# Shaping a minibinder against a bacterial nucleotidyltransferase

The starting design is a 70-residue minibinder that rests two helices, and the loop between them, against a bacterial nucleotidyltransferase family protein. All structures and binding changes here come from a computer model's assessment of predicted interfaces, and none is measured.

Target sequence: MPEDLIFSRREIEFLRELARQNVEFMLVGAAAAALQGAPVVTQDVDLWFEDLKDPGIQKALRKSGGIMVPSFGQNPPTFAGDAVKLFDIVLTMHGLESFADEKKNSFCLRLGSACVRVLALDRIIASKEAVRRPKDLLILPVLRDTLKTLGQNKKKRTASRTSRNREE

Starting binder sequence: SSELLPGETPEERVERLIRDIAAYIIANREHYKEYTYEQTIEAVLEAGGITDPHDRKIIFDEVLKILRAQ

Here is the predicted structure of the unmutated complex.
């Protein structure tokens, strides 16, 4: 359900194709936080890639009608094409460990038969606390409140339930 | 840098973008080898944030001429 509120159908198909191609990537940033319950609005979806030279990326782009434009001048690498233009390429998450190390701090979002990795909210918060750009500082209180709510819901789900077996 | 430079006219900006985009595509020809020139120019214009339809058409047509003359 949260993914239907954030992604168009074509964007979901691109993410599924990246996963089908075994590309090492994960959703990060505000969209990843929204998938974990943060009440944030974002126009961009940040994708952290381990290796932008992975041929699976080009295959997924071609299937979606997209093109990767490598960096030129001061411009970072970007995706072009209607299905992919809202995805931002992230190569480094400042304040965090390597991609490989941070994979243990992610979870699988099921998009049909595909698994799309999402960076855990506490790591998103840690990265924003380290970077401290004005936009990061603005969103941090909302993200911290969301993290508290996730912890409270886990406690409710692990609480013992009462089983009434007298009728059996 | 799709922004006007100090002292640059809009026409001079368009001329600079034509040169810069053509040079960029030529330097990155291997990356774009499976795409047409038309597809490549459109992607670079989109990535560069060049949205004015009039400017886009001029830049597209002139870059395409340069690439075909290679």
């Amino acid at each position: 359900m949260p993914e239907d509120l954030i992604f168009s159908r074509r964007e979901i198909e691109f993410l599924r194709e990246l996963a089908r191609q075994n590309v090492e990537f994960m959703l990060v940033g505000a969209a990843a936080a929204a998938l974990q319950g943060a009440p944030v609005v974002t126009q961009d979806v940040d994708l952290w890639f381990e290796d932008l030279k992975d041929p699976g990326i080009q295959k997924a782009l071609r299937k979606s009608g997209g093109i990767m434009v490598p960096s030129f001048g001061q411009n970072p690498p970007t995706f072009a094409g209607d299905a992919v233009k809202l995805f931002d390429i992230v190569l480094t998450m400042h304040g965090l460990e390597s991609f490989a190390d941070e994979k243990k701090n992610s979870f699988c979002l099921r998009l049909g038969s595909a698994c799309v990795r999402v960076l855990a909210l506490d790591r998103i918060i840690a990265s924003k606390e380290a970077v401290r750009r004005p936009k990061d500082l603005l969103i941090l209180p909302v993200l911290r409140d969301t993290l508290k709510t996730l912890g409270q819901n886990k406690k409710k789900r692990t609480a013992s339930r009462t089983s009434r077996n007298r009728e059996e | 840098s799709s922004e006007l430079l100090p002292g640059e006219t809009p026409e001079e900006r368009v001329e600079r973008l034509i040169r810069d985009i053509a040079a960029y595509i030529i330097a990155n020809r291997e990356h774009y080898k499976e795409y047409t020139y038309e597809q490549t120019i459109e992607a670079v214009l989109e990535a560069g944030g060049i949205t004015d339809p009039h400017d886009r058409k001029i830049i597209f047509d002139e870059v395409l001429k340069i690439l075909r003359a290679q």

On the binder's first helix, Y24 lies against target V69 and F72 and hydrogen-bonds to the backbone of P70. Binder H31 touches target P70 and hydrogen-bonds to the backbone of M68, while binder Y32 meets target I67. In the binder's loop, E34 forms a salt bridge with target R62, and Y35 contacts target R62 and I67. Along the second helix, A43, V44, E46 and A47 meet target I67, F72, A80 and V69, respectively.

## Trial 1

Problem: What is the expected effect on binding of E to L at position 46?

Solution: It is expected to diminish binding. On the second helix, E46 touches target A80 and hydrogen-bonds to the backbone of G81. Leucine's side chain cannot make that bond, which may explain the loss, but the variant has no reliable placement to inspect. The starting design stays.

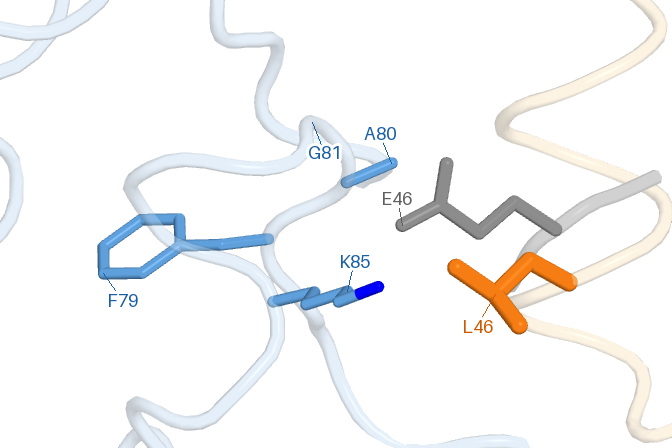
E to L at position 46, near target A80, G81 and K85, with the old side chain gray, the new one orange and target residues blue. Throughout, dashed lines are the polar contacts of just the one model drawn; the discussion ignores those that don't recur across predictions.

## Trial 2

Problem: Is V to E at position 44 better, worse or a tie?

Solution: Worse, by prediction. V44, on the second helix, rests against target F72, and with glutamate the binder cannot be placed with confidence. A charge is probably unwelcome beside that nonpolar ring. Valine stays.

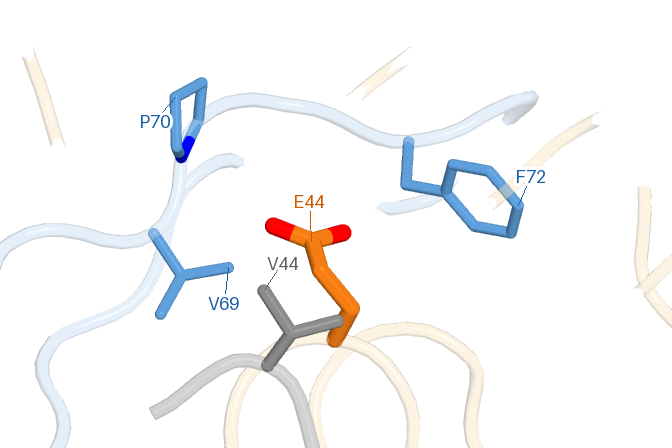
V to E at position 44, with target V69, P70 and F72.

## Trial 3

Problem: Would E to Y at position 46 strengthen the binder's grip?

Solution: Yes, the predicted grip is far stronger. Tyrosine gives up the bond to target G81 but keeps A80, reaches T78 and K85, and hydrogen-bonds to the K85 backbone. Elsewhere, binder H31 gains a hydrogen bond to target Q58 and binder A47 meets target T78, while binder Y24 loses its bond to target P70.

Since leucine fares poorly here, nonpolar character alone seems insufficient, and a broad ring with a polar tip probably suits this patch. This becomes the best design so far.

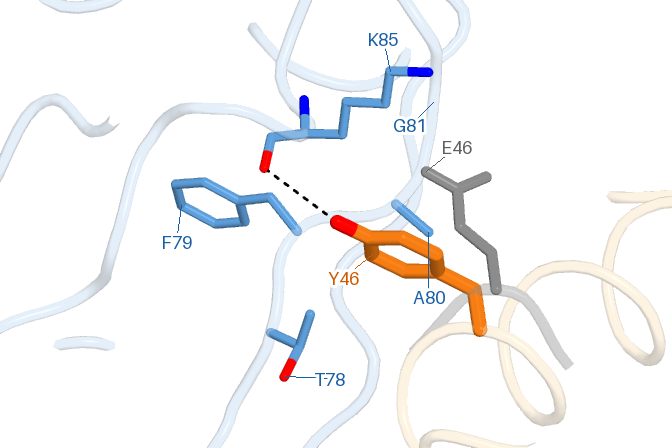
E to Y at position 46, with target T78, A80, G81 and K85.

## Trial 4

Problem: Would skipping G to L at position 48 mean missing a better binder?

Solution: No, predicted binding is about the same. G48, on the second helix, only grazes target N75, whereas leucine lies against both N75 and F72. Binder Y24 also gains contact with target V69 and a bond to P70, and binder H31 meets target M68. These additions bring no clear benefit, so glycine stays.

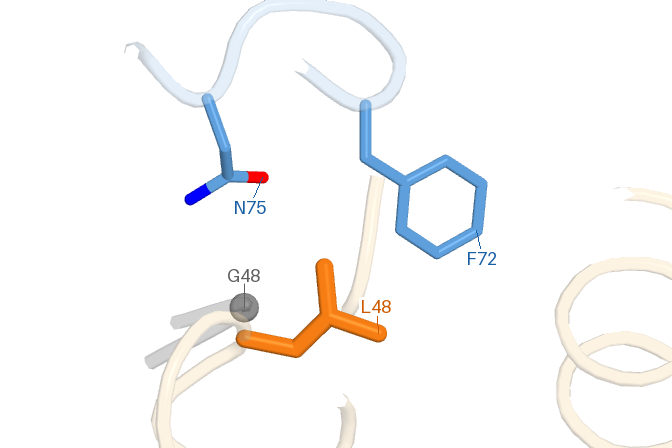
G to L at position 48, with target F72 and N75.

## Trial 5

Problem: With A to I at position 43, is binding tighter or looser than in the best design so far?

Solution: Far looser, as modelled. The small methyl group of A43, on the second helix, sits against target I67. The variant finds no dependable binding position, plausibly because a larger, branched side chain has no room there. Alanine stays.

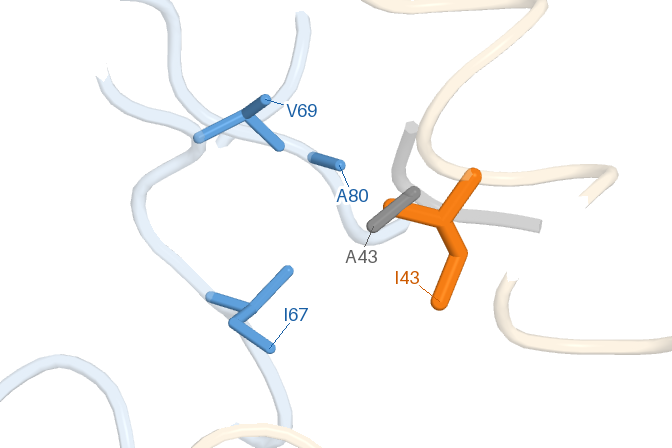
A to I at position 43, with target I67, V69 and A80.

## Trial 6

Problem: How is N to Q at position 28 expected to affect binding?

Solution: It is expected to enhance it. N28, on the first helix, has no lasting contact with the target, while glutamine, one carbon longer, just reaches target P70. Binder Y24 also gains contact with target V69 and recovers its bond to the P70 backbone, so part of the benefit may be indirect. Q28 is carried forward with Y46.

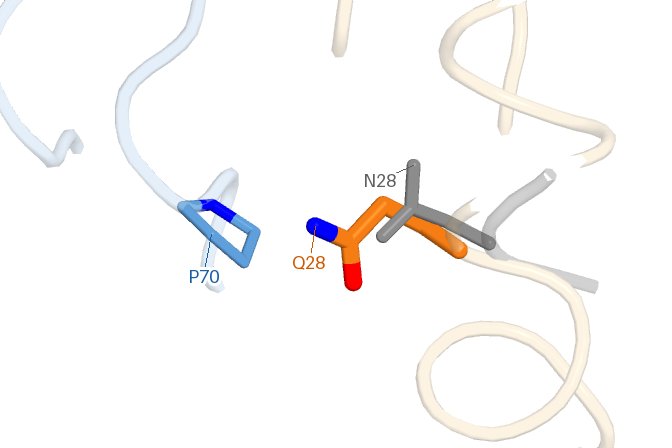
N to Q at position 28, with target P70.

## Trial 7

Problem: Which tag fits Y to F at position 32: better, worse or tie?

Solution: Better, in the prediction. On the first helix, Y32 contacts target I67; phenylalanine keeps that contact and adds P70. Removing the hydroxyl probably lets the ring settle more comfortably against these nonpolar side chains. F32 joins Q28 and Y46 in the best design so far.

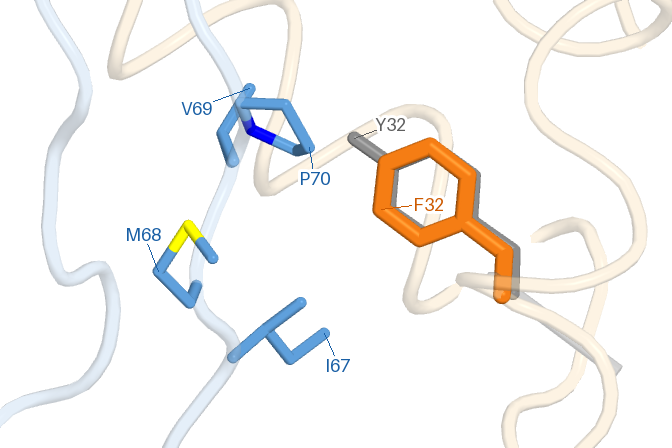
Y to F at position 32, with target I67, M68, V69 and P70.

## Trial 8

Problem: Does Y to E at position 46 tighten the binder's hold?

Solution: No, it weakens the modelled hold. Glutamate keeps target A80 and restores the bond to G81, but gives up T78 and K85. Binder F32 also loses target P70, and binder A47 loses target T78. The reversal suggests that tyrosine's wider coverage still matters alongside the newer mutations. Y46 stays.

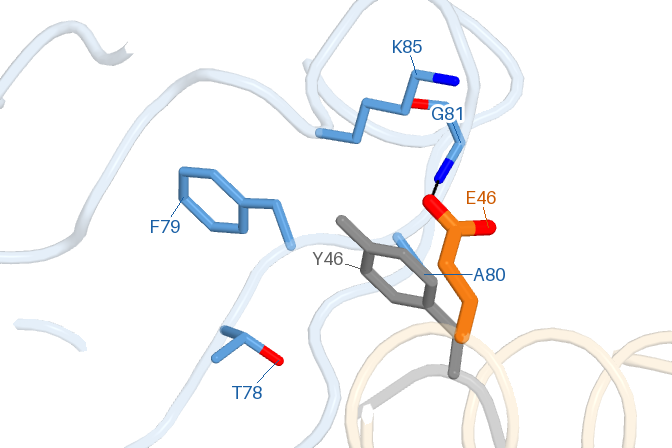
Y to E at position 46, with target T78, A80, G81 and K85.

## Trial 9

Problem: If Q to I at position 39 were dropped, would a better binder be missed?

Solution: No, it is predicted to bind about as well. Q39, on the second helix, only brushes target I67, and isoleucine makes no persistent contact. The position seems too peripheral for a nonpolar side chain to help. Glutamine stays.

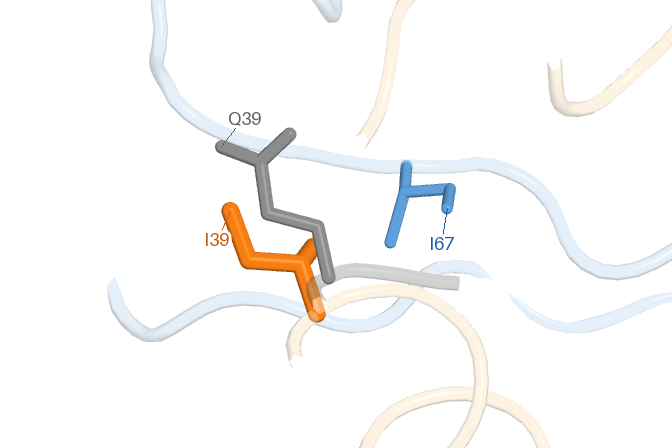
Q to I at position 39, with target I67.

## Trial 10

Problem: Does Q to E at position 28 make the design bind more tightly or more loosely?

Solution: Neither; computed binding hardly moves. In the best design so far, Q28 rests against target P70, and glutamate touches it more lightly. The two side chains are similar in length, and the added charge appears to matter little. Q28 stays.

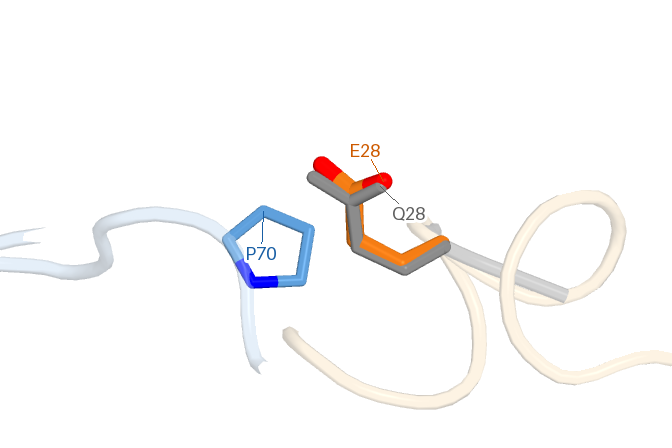
Q to E at position 28, with target P70.

## Trial 11

Problem: What effect should be expected from I to M at position 21?

Solution: Essentially no effect on binding is expected. Neither side chain keeps up a contact with the target from this first-helix position, which probably explains the tolerance. Binder H31 stops lying against target M68, at no evident cost. Isoleucine stays.

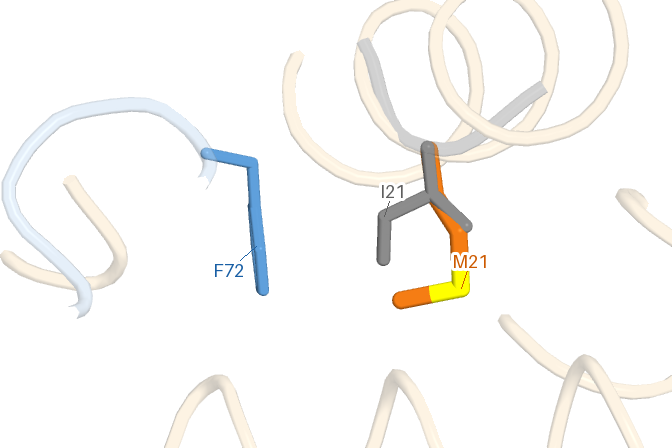
I to M at position 21, with target F72.

## Trial 12

Problem: Does F to Q at position 32 rate as better, worse or a tie?

Solution: Far worse, by prediction. F32 lies against target I67 and P70, and with glutamine no trustworthy arrangement of the complex emerges. Both tyrosine and phenylalanine support an interface here, so a flexible polar side chain is probably a poor substitute for a ring on this nonpolar patch. F32 stays.

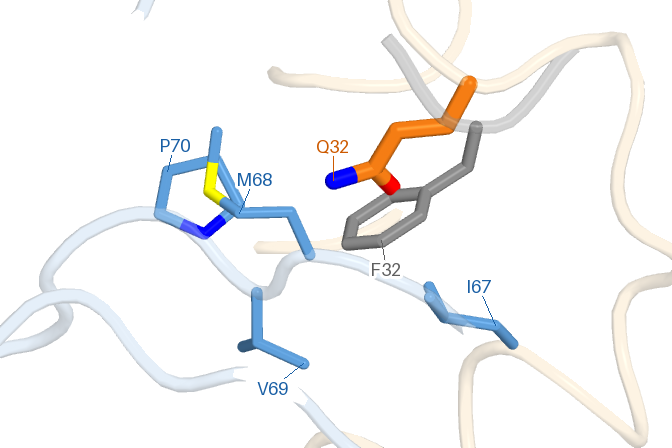
F to Q at position 32, with the variant laid onto the earlier design's pose beside target I67, M68, V69 and P70.

## Trial 13

Problem: Would A to N at position 47 give the binder a firmer grip?

Solution: No, the predicted grip is far weaker. A47, on the second helix, fits against target V69 and T78. Asparagine keeps V69 and hydrogen-bonds to target N75, T78 and the backbone of P76, and binder H31 gains contact with target Q58. However, binder Y46 loses target T78, and binder Q28 loses target P70.

New hydrogen bonds must repay the cost of stripping water from polar groups. Here they probably do not, and the extra bulk may disturb neighboring contacts. Alanine stays.

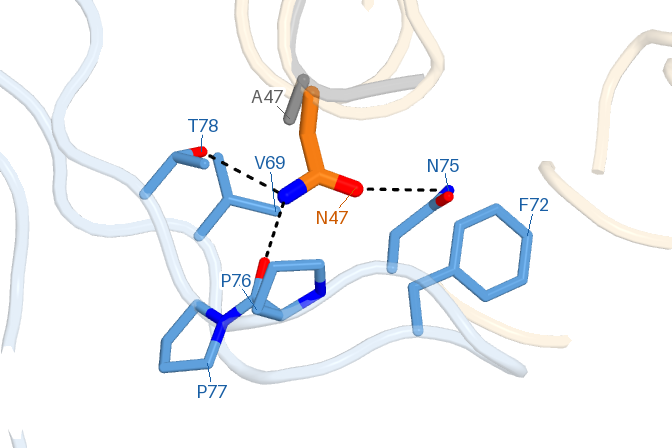
A to N at position 47, with target V69, N75, P76 and T78.

## Trial 14

Problem: Would leaving out Y to I at position 24 mean losing a better binder?

Solution: No, predicted binding declines. From the first helix, Y24 spans target V69, P70 and F72 and hydrogen-bonds to the P70 backbone. Isoleucine retains only F72, presumably because it lacks both the ring's reach and its hydroxyl. Tyrosine stays.

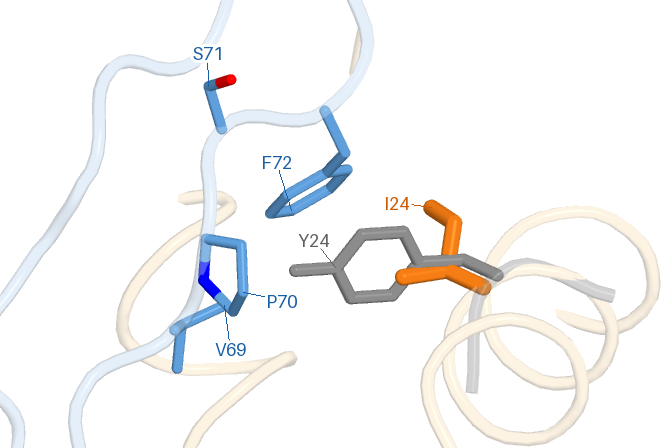
Y to I at position 24, with target V69, P70 and F72.

## Trial 15

Problem: Is the target held more tightly or more loosely after G to K at position 48?

Solution: Neither; modelled binding is about the same. Where glycine skims target N75, lysine hydrogen-bonds to it and lies against F72. As with leucine, there seems to be room beside this target loop but little reward for filling it. Glycine stays.

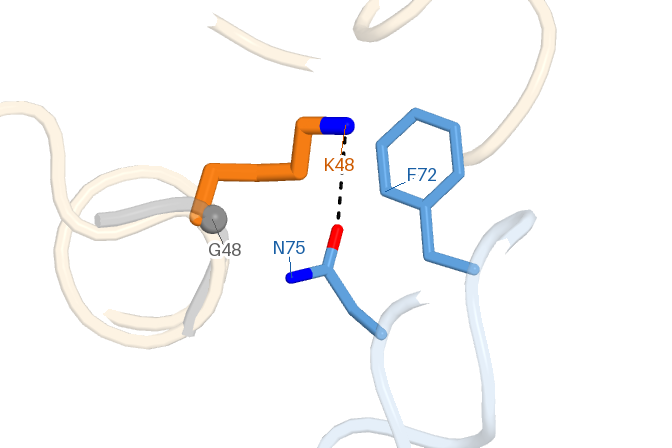
G to K at position 48, with target F72 and N75.

## Trial 16

Problem: In short, what is Q to Y at position 28 expected to do to binding?

Solution: It is expected to leave binding much as it is. Tyrosine contacts target P70, as glutamine does. Glutamine, glutamate and tyrosine all reach that proline and fare alike, whereas asparagine falls short, so length may count for more than chemistry. Q28 stays.

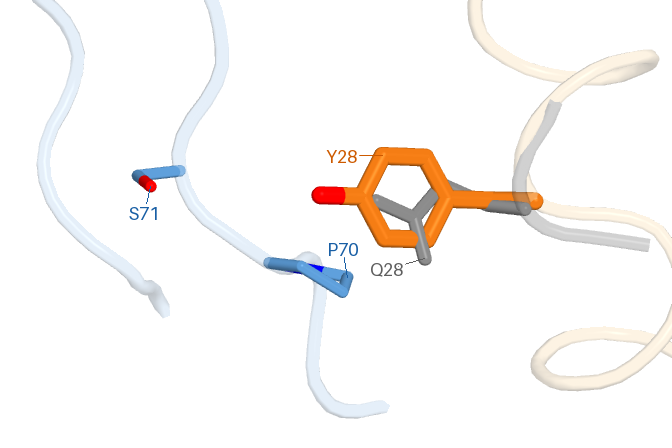
Q to Y at position 28, with target P70 and S71.

## Trial 17

Problem: Better, worse or tie: how does T to H at position 40 compare?

Solution: Far worse, as computed. T40, on the second helix, has no consistent contact with the target, yet the histidine variant cannot be positioned reliably. The contacts do not explain this, though a bulky ring might disturb how the binder's helices fit together. Threonine stays.

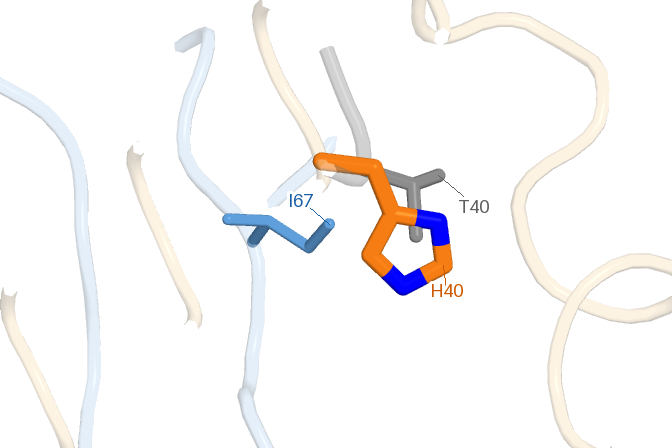
T to H at position 40, with target I67.

## The resulting design

The best design overall comes from trial 7 and carries E to Y at position 46, N to Q at position 28 and Y to F at position 32. It is predicted to bind far better than the start, and its interface is modelled with confidence.

Final binder sequence: SSELLPGETPEERVERLIRDIAAYIIAQREHFKEYTYEQTIEAVLYAGGITDPHDRKIIFDEVLKILRAQ

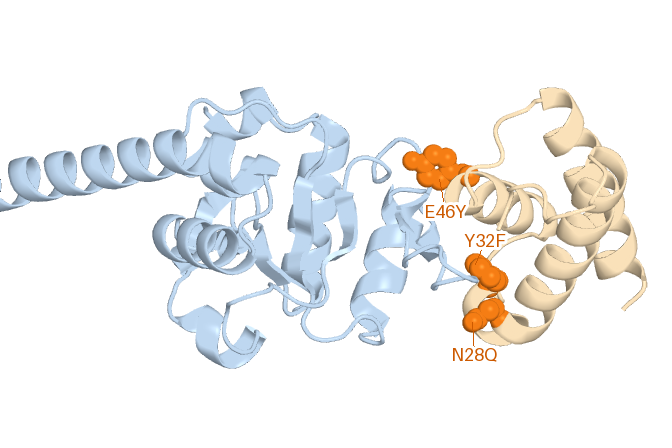
The whole final complex, with the target pale blue, the binder pale orange and the side chains that differ from the start as orange spheres.

## What this target wants from a binder

The predictions favor aromatic side chains over the target's largely nonpolar stretch from I67 to F72. Binder position 24 suits tyrosine, which can also bond to the target's P70 backbone, while position 32 does best with phenylalanine against target I67 and P70. The largest predicted gain comes from tyrosine at position 46, covering target T78, A80 and K85. Binder H31, E34 and Y35 also contact the target, but no trial tests them.

Beside the rings, the predictions favor keeping side chains small: alanine at binder positions 43 and 47, valine at 44 and threonine at 40. Position 28 appears to need enough length to reach target P70, while the mutations tried at 21, 39 and 48 make little difference.

The changes predicted to hurt are added bulk at binder positions 40, 43 or 47, a negative charge at 44, and removal of the ring at 24, 32 or 46. Extra contacts alone, even hydrogen bonds, do not ensure better predicted binding.